Interviewer: The target is a heavy metal transporter from a Clostridiales bacterium, possibly just one domain of it.

Target sequence: MKKKFILEGLGCANCASKMEKAISKLPGVNEASINFMFKKLVIDADDDKMPSVIEEAEKIVRRIEPDTRMVPAI

Starting antibody Fv: VH: EVQLVESGGGLVQPGGSLRLSCAASGFSISSAEIHWVRQAPGKGLEWVGAIDEDVYKTNYADSVKGRFTISADTSKNTAYLQMNSLRAEDTAVYYCARTSYRTQHNFLEYWGQGTLVTVSS VL: DIQMTQSPSSLSASVGDRVTITCRASQVIRHSLAWYQQKPGKAPKLLIYAADKLESGVPSRFSGSGSGTDFTLTISSLQPEDFATYYCQQYFTSPWTFGQGTKVEIK

A model of the two together, with the target as the first chain:
Amino acid sequence: MKKKFILEGLGCANCASKMEKAISKLPGVNEASINFMFKKLVIDADDDKMPSVIEEAEKIVRRIEPDTRMVPAI
Amino acid sequence: EVQLVESGGGLVQPGGSLRLSCAASGFSISSAEIHWVRQAPGKGLEWVGAIDEDVYKTNYADSVKGRFTISADTSKNTAYLQMNSLRAEDTAVYYCARTSYRTQHNFLEYWGQGTLVTVSS
Amino acid sequence: DIQMTQSPSSLSASVGDRVTITCRASQVIRHSLAWYQQKPGKAPKLLIYAADKLESGVPSRFSGSGSGTDFTLTISSLQPEDFATYYCQQYFTSPWTFGQGTKVEIK
Repeated sequence: MKKKFILEGLGCANCASKMEKAISKLPGVNEASINFMFKKLVIDADDDKMPSVIEEAEKIVRRIEPDTRMVPAI
Repeated sequence: EVQLVESGGGLVQPGGSLRLSCAASGFSISSAEIHWVRQAPGKGLEWVGAIDEDVYKTNYADSVKGRFTISADTSKNTAYLQMNSLRAEDTAVYYCARTSYRTQHNFLEYWGQGTLVTVSS
Repeated sequence: DIQMTQSPSSLSASVGDRVTITCRASQVIRHSLAWYQQKPGKAPKLLIYAADKLESGVPSRFSGSGSGTDFTLTISSLQPEDFATYYCQQYFTSPWTFGQGTKVEIK
């Protein structure tokens, strides 16, 4: 399934690239991408893995840019 | 077939306003990024701004912030560029373009043919 | 802002020549680079995306290379229909920026 998030406070394009790479490597993730212009994260992951993927992605985002928040998009 | 058609260009005085339309067909703008790019006569390409209706967000070049507003009407499948406080340096052909979904890369794959805006006394 | 600098600004070449256009970003943009072709009176046309990926329907004589800050568009054997202006463009960060363009004229 695909899930979309807003990365509120994302201010560093290199940080976004690091987040994207790290999230893409999480178990169960098929693809992850960050649109820096709109601060949009899209995660495509296995349905049964998505809850753990979201939890780990939030940790990655906070680790790389502590002032950034991963908020569900509509 | 994906198509984008700009309209609404014309001659306007400095300080005036003009609204450009970008009519889309072959896809829904409700799930797309629409970008505006302009080209002054004999000059290169300049990015103006964009709208992503999927997340209800806009972004603008500094040269147009506060003067230009990008919006969309999903029921008409049309994006708009509202241009206020126009200046001579805003004279250009204005293109609208859509990004590709193919690789989650945000490059401009589809372009309209452009509409000319001339700002002159 | 990331500035994109193209070289050369213009060139003249003969049909069959190998043509190389370079594009340098003022900051690292990884692979987030596109090349466009624009003919007089027409909208730009996408040639290359992701630095080195050929858009569907674009002739194989066009190729792109590079990553980071230094990028190259190559036309392996120039054809008469390749007379145009070429632009590089970064889509790594806002604002998106274009190179100043390279005009290719056929001798």

Designer: Every structure and effect here comes from comparing computer predictions of the interface, not from measurement.

Interviewer: Numbering each chain sequentially, what does heavy p.Ala50Arg + p.Ile51Thr + p.Asn59Ser do?

Designer: It scores below the parent sequence and has no reliable placement. In CDR-H2, Ala50 originally rests against target Phe38, Ile51 grazes it, and Asn59 meets target Met37. A long, charged arginine may fit poorly beside these hydrophobic loop residues, but no mutation is isolated.

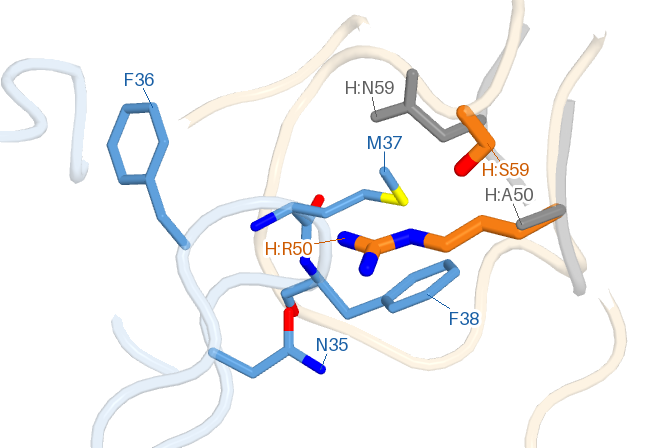
Heavy p.Ala50Arg + p.Asn59Ser overlaid on the parent pose near target Met37 and Phe38, with old side chains gray, new ones orange and target residues blue. In every panel, a dashed line is a polar contact in that particular model; some don't hold up in repeat predictions, and the text doesn't count them.

Interviewer: And light p.Val28Asn + p.Arg30Ser + p.Thr93Ala?

Designer: Computed binding holds about level, so the parent sequence stays. Position 28 has no lasting contact either way, Ser30 gives up the arginine's contact with target Ser17, and Ala93 still meets target Phe36. This edge seems tolerant of smaller side chains.

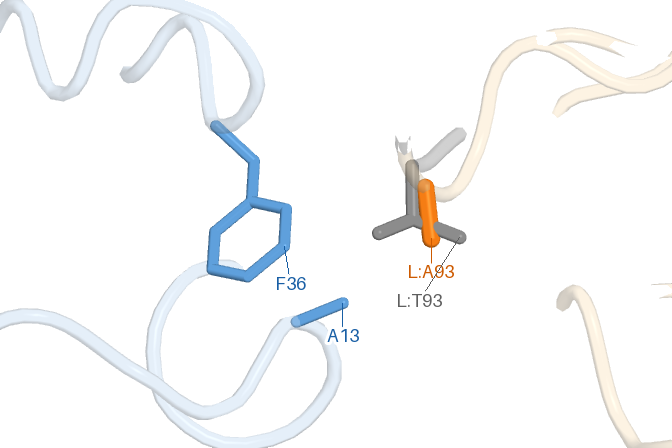
Light p.Thr93Ala with target Ala13 and Phe36.

Interviewer: What about heavy p.Glu33Trp + p.Val55Tyr + p.Asn106Leu?

Designer: Predicted binding is weaker, and the pose is uncertain. In the parent sequence, Glu33 in CDR-H1 hydrogen-bonds to target Asn35 and touches Phe38, Val55 lies against target Ile6 and Lys40, and Asn106 brushes target Asn35. Two large aromatics might crowd this area, though the causes can't be separated.

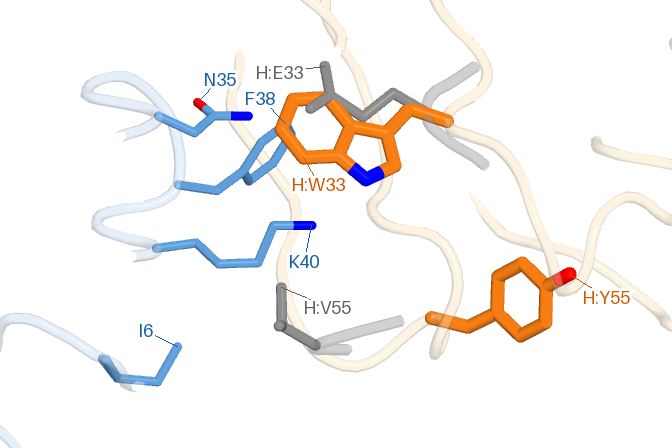
Heavy p.Glu33Trp + p.Val55Tyr overlaid on the parent pose near target Ile6, Asn35, Phe38 and Lys40.

Interviewer: How does heavy p.Asn59Tyr fare?

Designer: It is a poorer predicted binder, with no dependable pose. Asn59 sits against target Met37, and I infer that a tyrosine ring is too bulky there.

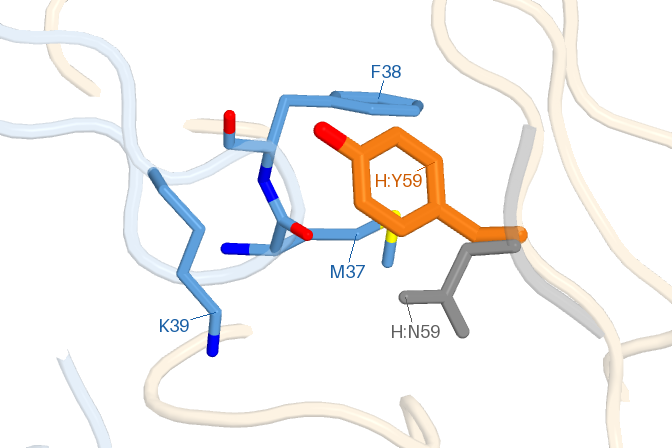
Heavy p.Asn59Tyr overlaid on the parent pose near target Met37, Phe38 and Lys39.

Interviewer: And heavy p.Glu33Asp?

Designer: It scores about the same and isn't kept. The shorter acid retains target Asn35 and Phe38 and adds a salt bridge to Lys40. Heavy Glu53 also pairs with target Lys4 and Lys40, but heavy Val55 loses Ile6 and Lys40, so gains and losses may cancel.

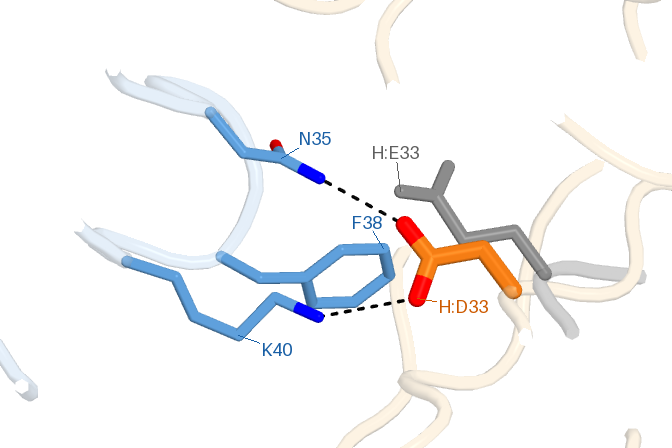
Heavy p.Glu33Asp with target Asn35, Phe38 and Lys40.

Interviewer: What does light p.Phe92Met do?

Designer: Predicted binding hardly moves, and Phe92 stays. Both side chains at this CDR-L3 position cover Ala13 on a target helix, suggesting that a flexible hydrophobic group can replace the ring.

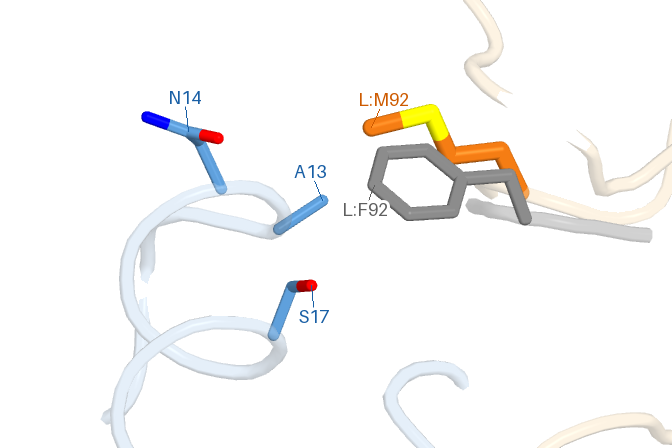
Light p.Phe92Met with target Ala13, Asn14 and Ser17.

Interviewer: Take heavy p.Ala50Lys + p.Lys57Arg + light p.Phe92Leu.

Designer: Computed binding goes down, and the model can't place the candidate with confidence. Originally heavy Ala50 and Lys57 flank target Phe38, Lys57 also reaches target Ile6, and light Phe92 covers target Ala13. A long positive residue at 50 is again a suspect, but again it has company.

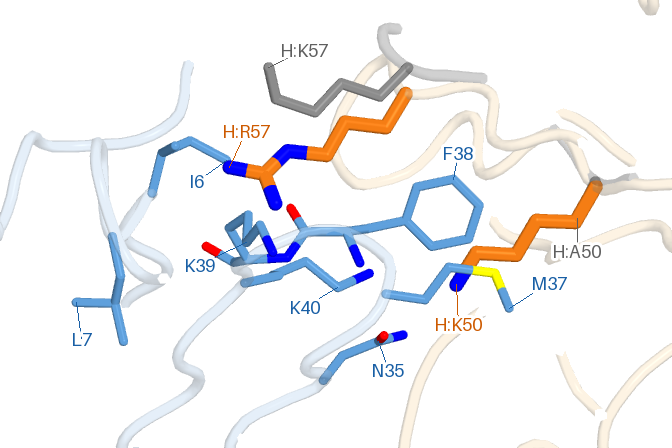
Heavy p.Ala50Lys + p.Lys57Arg overlaid on the parent pose near target Ile6, Met37, Phe38 and Lys40.

Interviewer: What about light p.Ser94Asp?

Designer: It scores above the parent sequence and replaces it. Like serine, the CDR-L3 aspartate lies against target Met37, while heavy Asn59 gains contact with target Phe38. A negative charge may suit the nearby target Lys39, though no salt bridge to it appears at this stage.

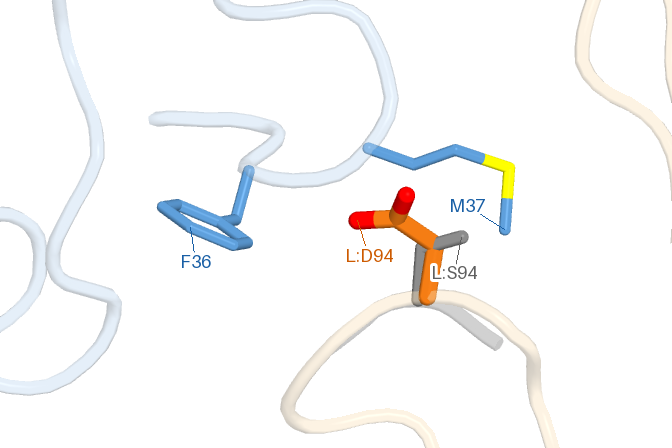
Light p.Ser94Asp with target Phe36 and Met37.

Interviewer: And light p.Phe92Asn?

Designer: That is predicted to weaken binding. Phe92 now covers target Ala13 and Asn14, whereas asparagine only skims Ala13 and Phe36. Since methionine is tolerated, the position probably needs hydrophobic bulk more than aromaticity.

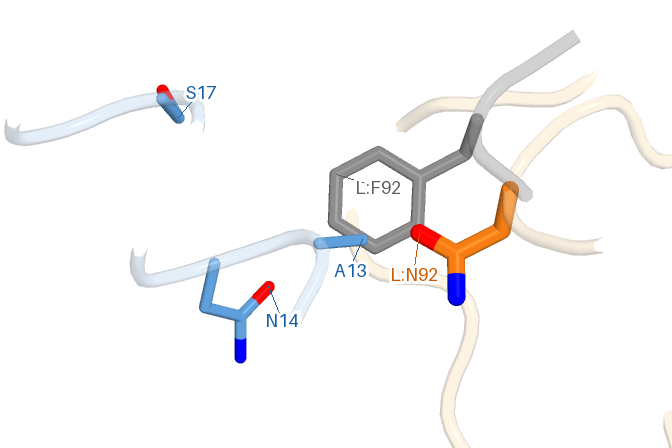
Light p.Phe92Asn with target Ala13, Asn14 and Ser17.

Interviewer: How does heavy p.His35Phe compare?

Designer: Predicted binding is stronger, so it joins light Asp94 in the parent sequence. Both rings meet target Met37 from CDR-H1, and the less polar one may suit methionine in this setting. The surroundings shift too: heavy Glu33 trades its hydrogen bond with target Asn35 for a salt bridge with Lys40, and heavy Tyr101 gains a backbone hydrogen bond to target Lys2.

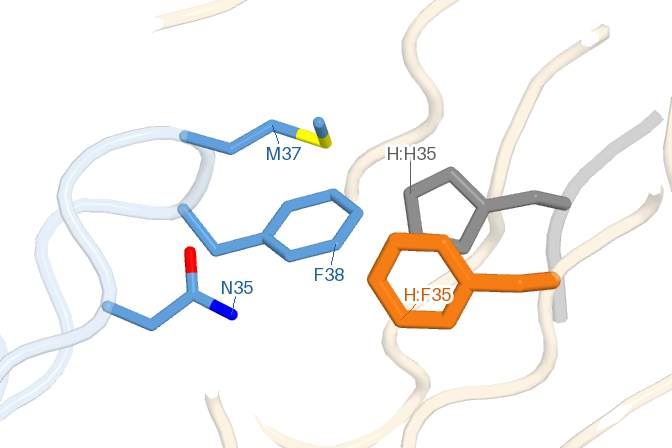
Heavy p.His35Phe with target Asn35, Met37 and Phe38.

Interviewer: What happens with heavy p.Asn106Trp?

Designer: Computed binding goes down. Asn106 in CDR-H3 touches target Asn35 and hydrogen-bonds to the Ile34 backbone. Tryptophan spreads along the target strand from Ser33 to Asn35 but gives up that bond, and heavy Thr103 loses target Glu31, Ala32 and Val42. In this parent sequence, the wider coverage apparently doesn't repay those losses.

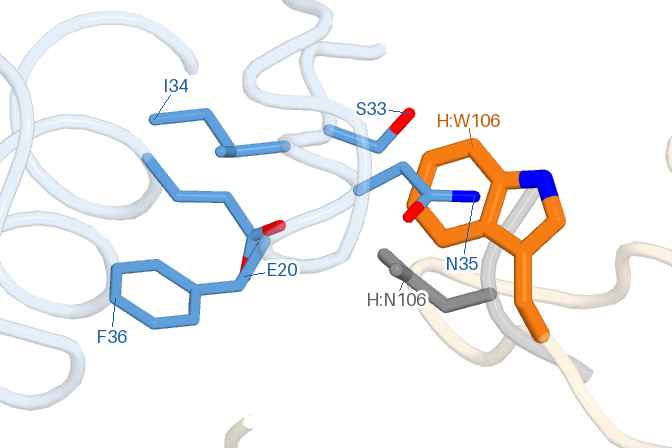
Heavy p.Asn106Trp with target Ser33, Ile34 and Asn35.

Interviewer: And heavy p.Glu33Asp + light p.Phe92Trp + p.Asp94Ser?

Designer: This candidate scores far below the parent sequence, without a trustworthy pose. It shortens the heavy acid that meets target Phe38 and Lys40, enlarges the light ring over target Ala13 and Asn14, and undoes the favorable aspartate beside target Met37. That reversal plausibly contributes, but its share is unknown.

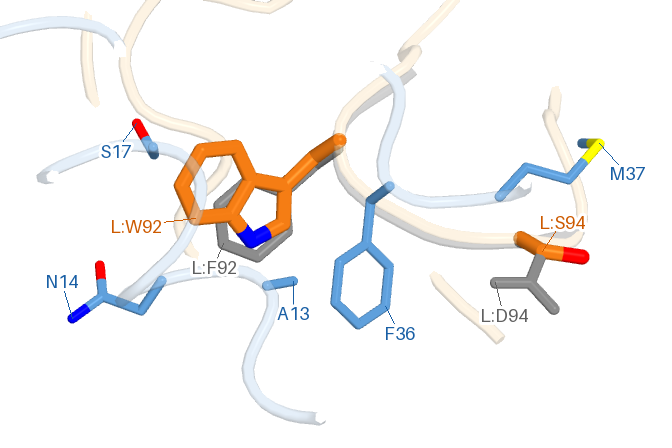
Light p.Phe92Trp + p.Asp94Ser overlaid on the parent pose near target Ala13, Asn14, Phe36 and Met37.

Interviewer: What does heavy p.Val55Ile do?

Designer: Predicted binding is much weaker. Isoleucine meets target Ile6 and Phe38 just as valine does, so its own contacts don't explain the drop. Heavy Glu33 regains its bond to target Asn35, but heavy Thr103 leaves target Glu31, Ala32 and Val42, hinting at a wider shift.

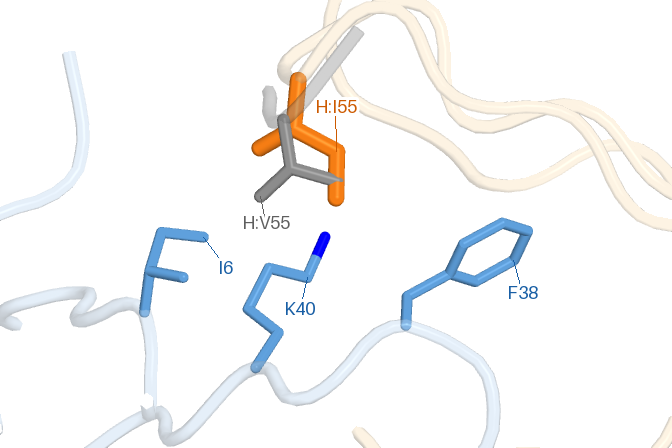
Heavy p.Val55Ile with target Ile6, Phe38 and Lys40.

Interviewer: How about heavy p.Phe35His + p.Val55Ile + p.Asn106Trp?

Designer: It is a far better predicted binder and becomes the parent sequence. The restored His35 only grazes target Met37, position 55 moves from target Ile6 and Phe38 to Lys40, and Trp106 covers target Ser33 through Asn35. Heavy Glu33, Asn59 and Tyr101 gain hydrogen bonds to target Asn35, the Met37 backbone and Glu31 respectively, while the Glu33 salt bridge and Tyr101's bond to Lys2 go. Ile55 and Trp106 each lower computed binding alongside Phe35, so their value seems to depend on context, and the credit belongs to the combination.

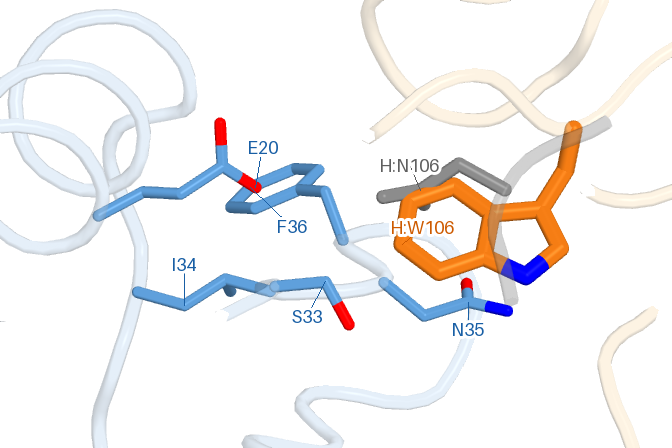
Heavy p.Asn106Trp with target Glu20, Ser33, Ile34 and Asn35.

Interviewer: And light p.Thr93Arg?

Designer: Computed binding is essentially unchanged, and Thr93 stays. Threonine, arginine and the earlier alanine all touch target Phe36, so that contact seems to ask little of the side chain.

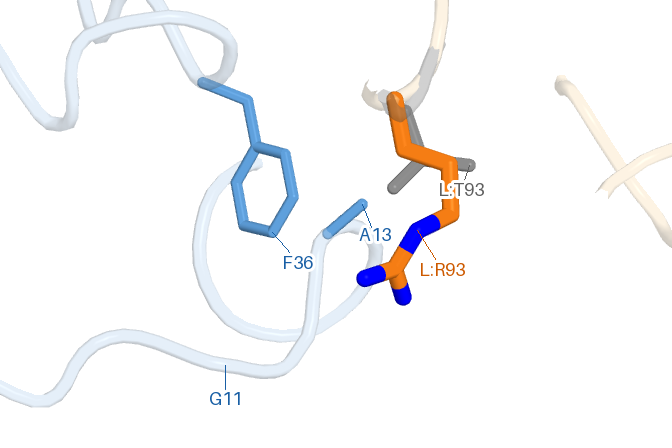
Light p.Thr93Arg with target Gly11, Ala13 and Phe36.

Interviewer: What about heavy p.Asp54Gly + p.Thr103Ser + light p.Asp94Glu?

Designer: Together they are predicted to weaken binding sharply. Glycine removes heavy Asp54's salt bridges to target Lys4 and Lys40, while Ser103 brushes target Glu31 as threonine does. Light Glu94 preserves the Met37 contact and the salt bridge Asp94 now makes with target Lys39. Losing the acid at 54 is the likeliest cause, though it isn't isolated.

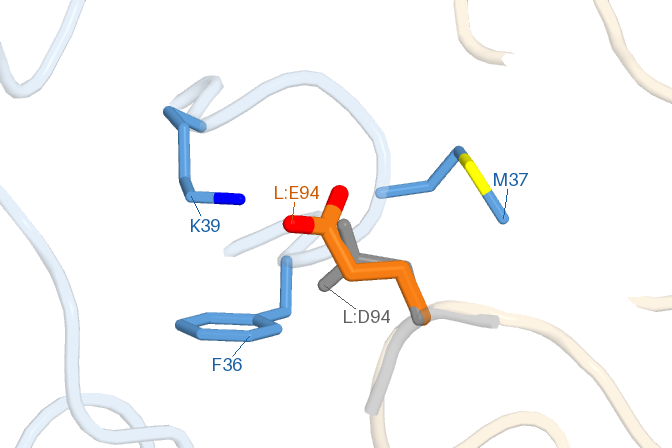
Light p.Asp94Glu with target Phe36, Met37 and Lys39.

Interviewer: And heavy p.Ile34Met?

Designer: It scores level with the parent sequence and isn't kept. Neither hydrophobic side chain at this CDR-H1 position makes sustained contact with the target.

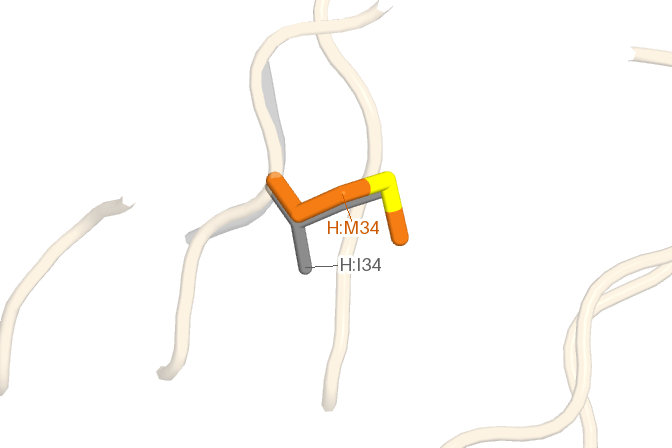
Heavy p.Ile34Met, with no target residue close enough to be drawn.

Interviewer: Which design comes out best overall?

Designer: The one carrying heavy p.Val55Ile + p.Asn106Trp + light p.Ser94Asp, with heavy His35 as it began. Its predicted binding is far stronger than the starting design's, and its interface is modelled with confidence.

Final sequence: VH: EVQLVESGGGLVQPGGSLRLSCAASGFSISSAEIHWVRQAPGKGLEWVGAIDEDIYKTNYADSVKGRFTISADTSKNTAYLQMNSLRAEDTAVYYCARTSYRTQHWFLEYWGQGTLVTVSS VL: DIQMTQSPSSLSASVGDRVTITCRASQVIRHSLAWYQQKPGKAPKLLIYAADKLESGVPSRFSGSGSGTDFTLTISSLQPEDFATYYCQQYFTDPWTFGQGTKVEIK

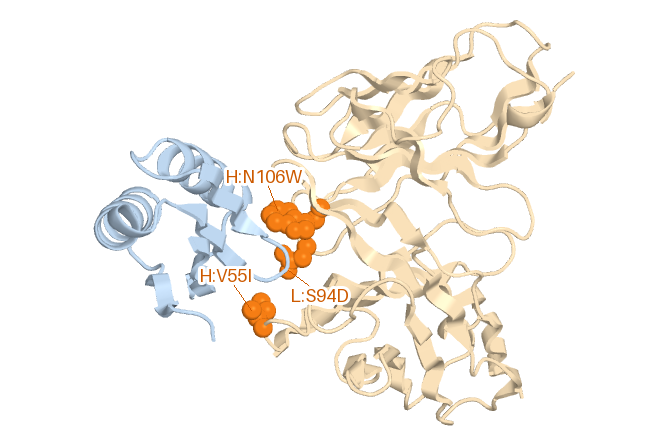
The whole final complex, with the target pale blue, the binder pale orange and side chains that differ from the start as orange spheres.

Interviewer: So what does this target want from a binder?

Designer: The predictions favor a close fit around its Met37 and Phe38 loop. Heavy Trp47 and light Trp96 supply aromatic surface for Met37, alongside compact heavy Asn59, while small heavy Ala50 and its neighbors accommodate Phe38. They also favor acids facing the target's lysines: heavy Asp52 at Lys40, heavy Asp54 at Lys4 and Lys40, and light Asp94 at Lys39.

Along the target's strand, heavy Glu33 and Tyr101 offer hydrogen bonds to Asn35 and Glu31, and heavy Gln104 bonds to the Ala32 backbone and helical Ser24. Heavy Trp106 and Ile55 are favored together with His35, but not singly with Phe35. Light 92 needs a sizeable hydrophobic side chain over target Ala13, whereas light 93 is permissive.

The predictions argue against tyrosine at heavy 59 and asparagine at light 92. On the less certain evidence of combined mutations, they also discourage long positive residues at heavy 50, large aromatics at heavy 33 and 55, and removing the acid at heavy 54.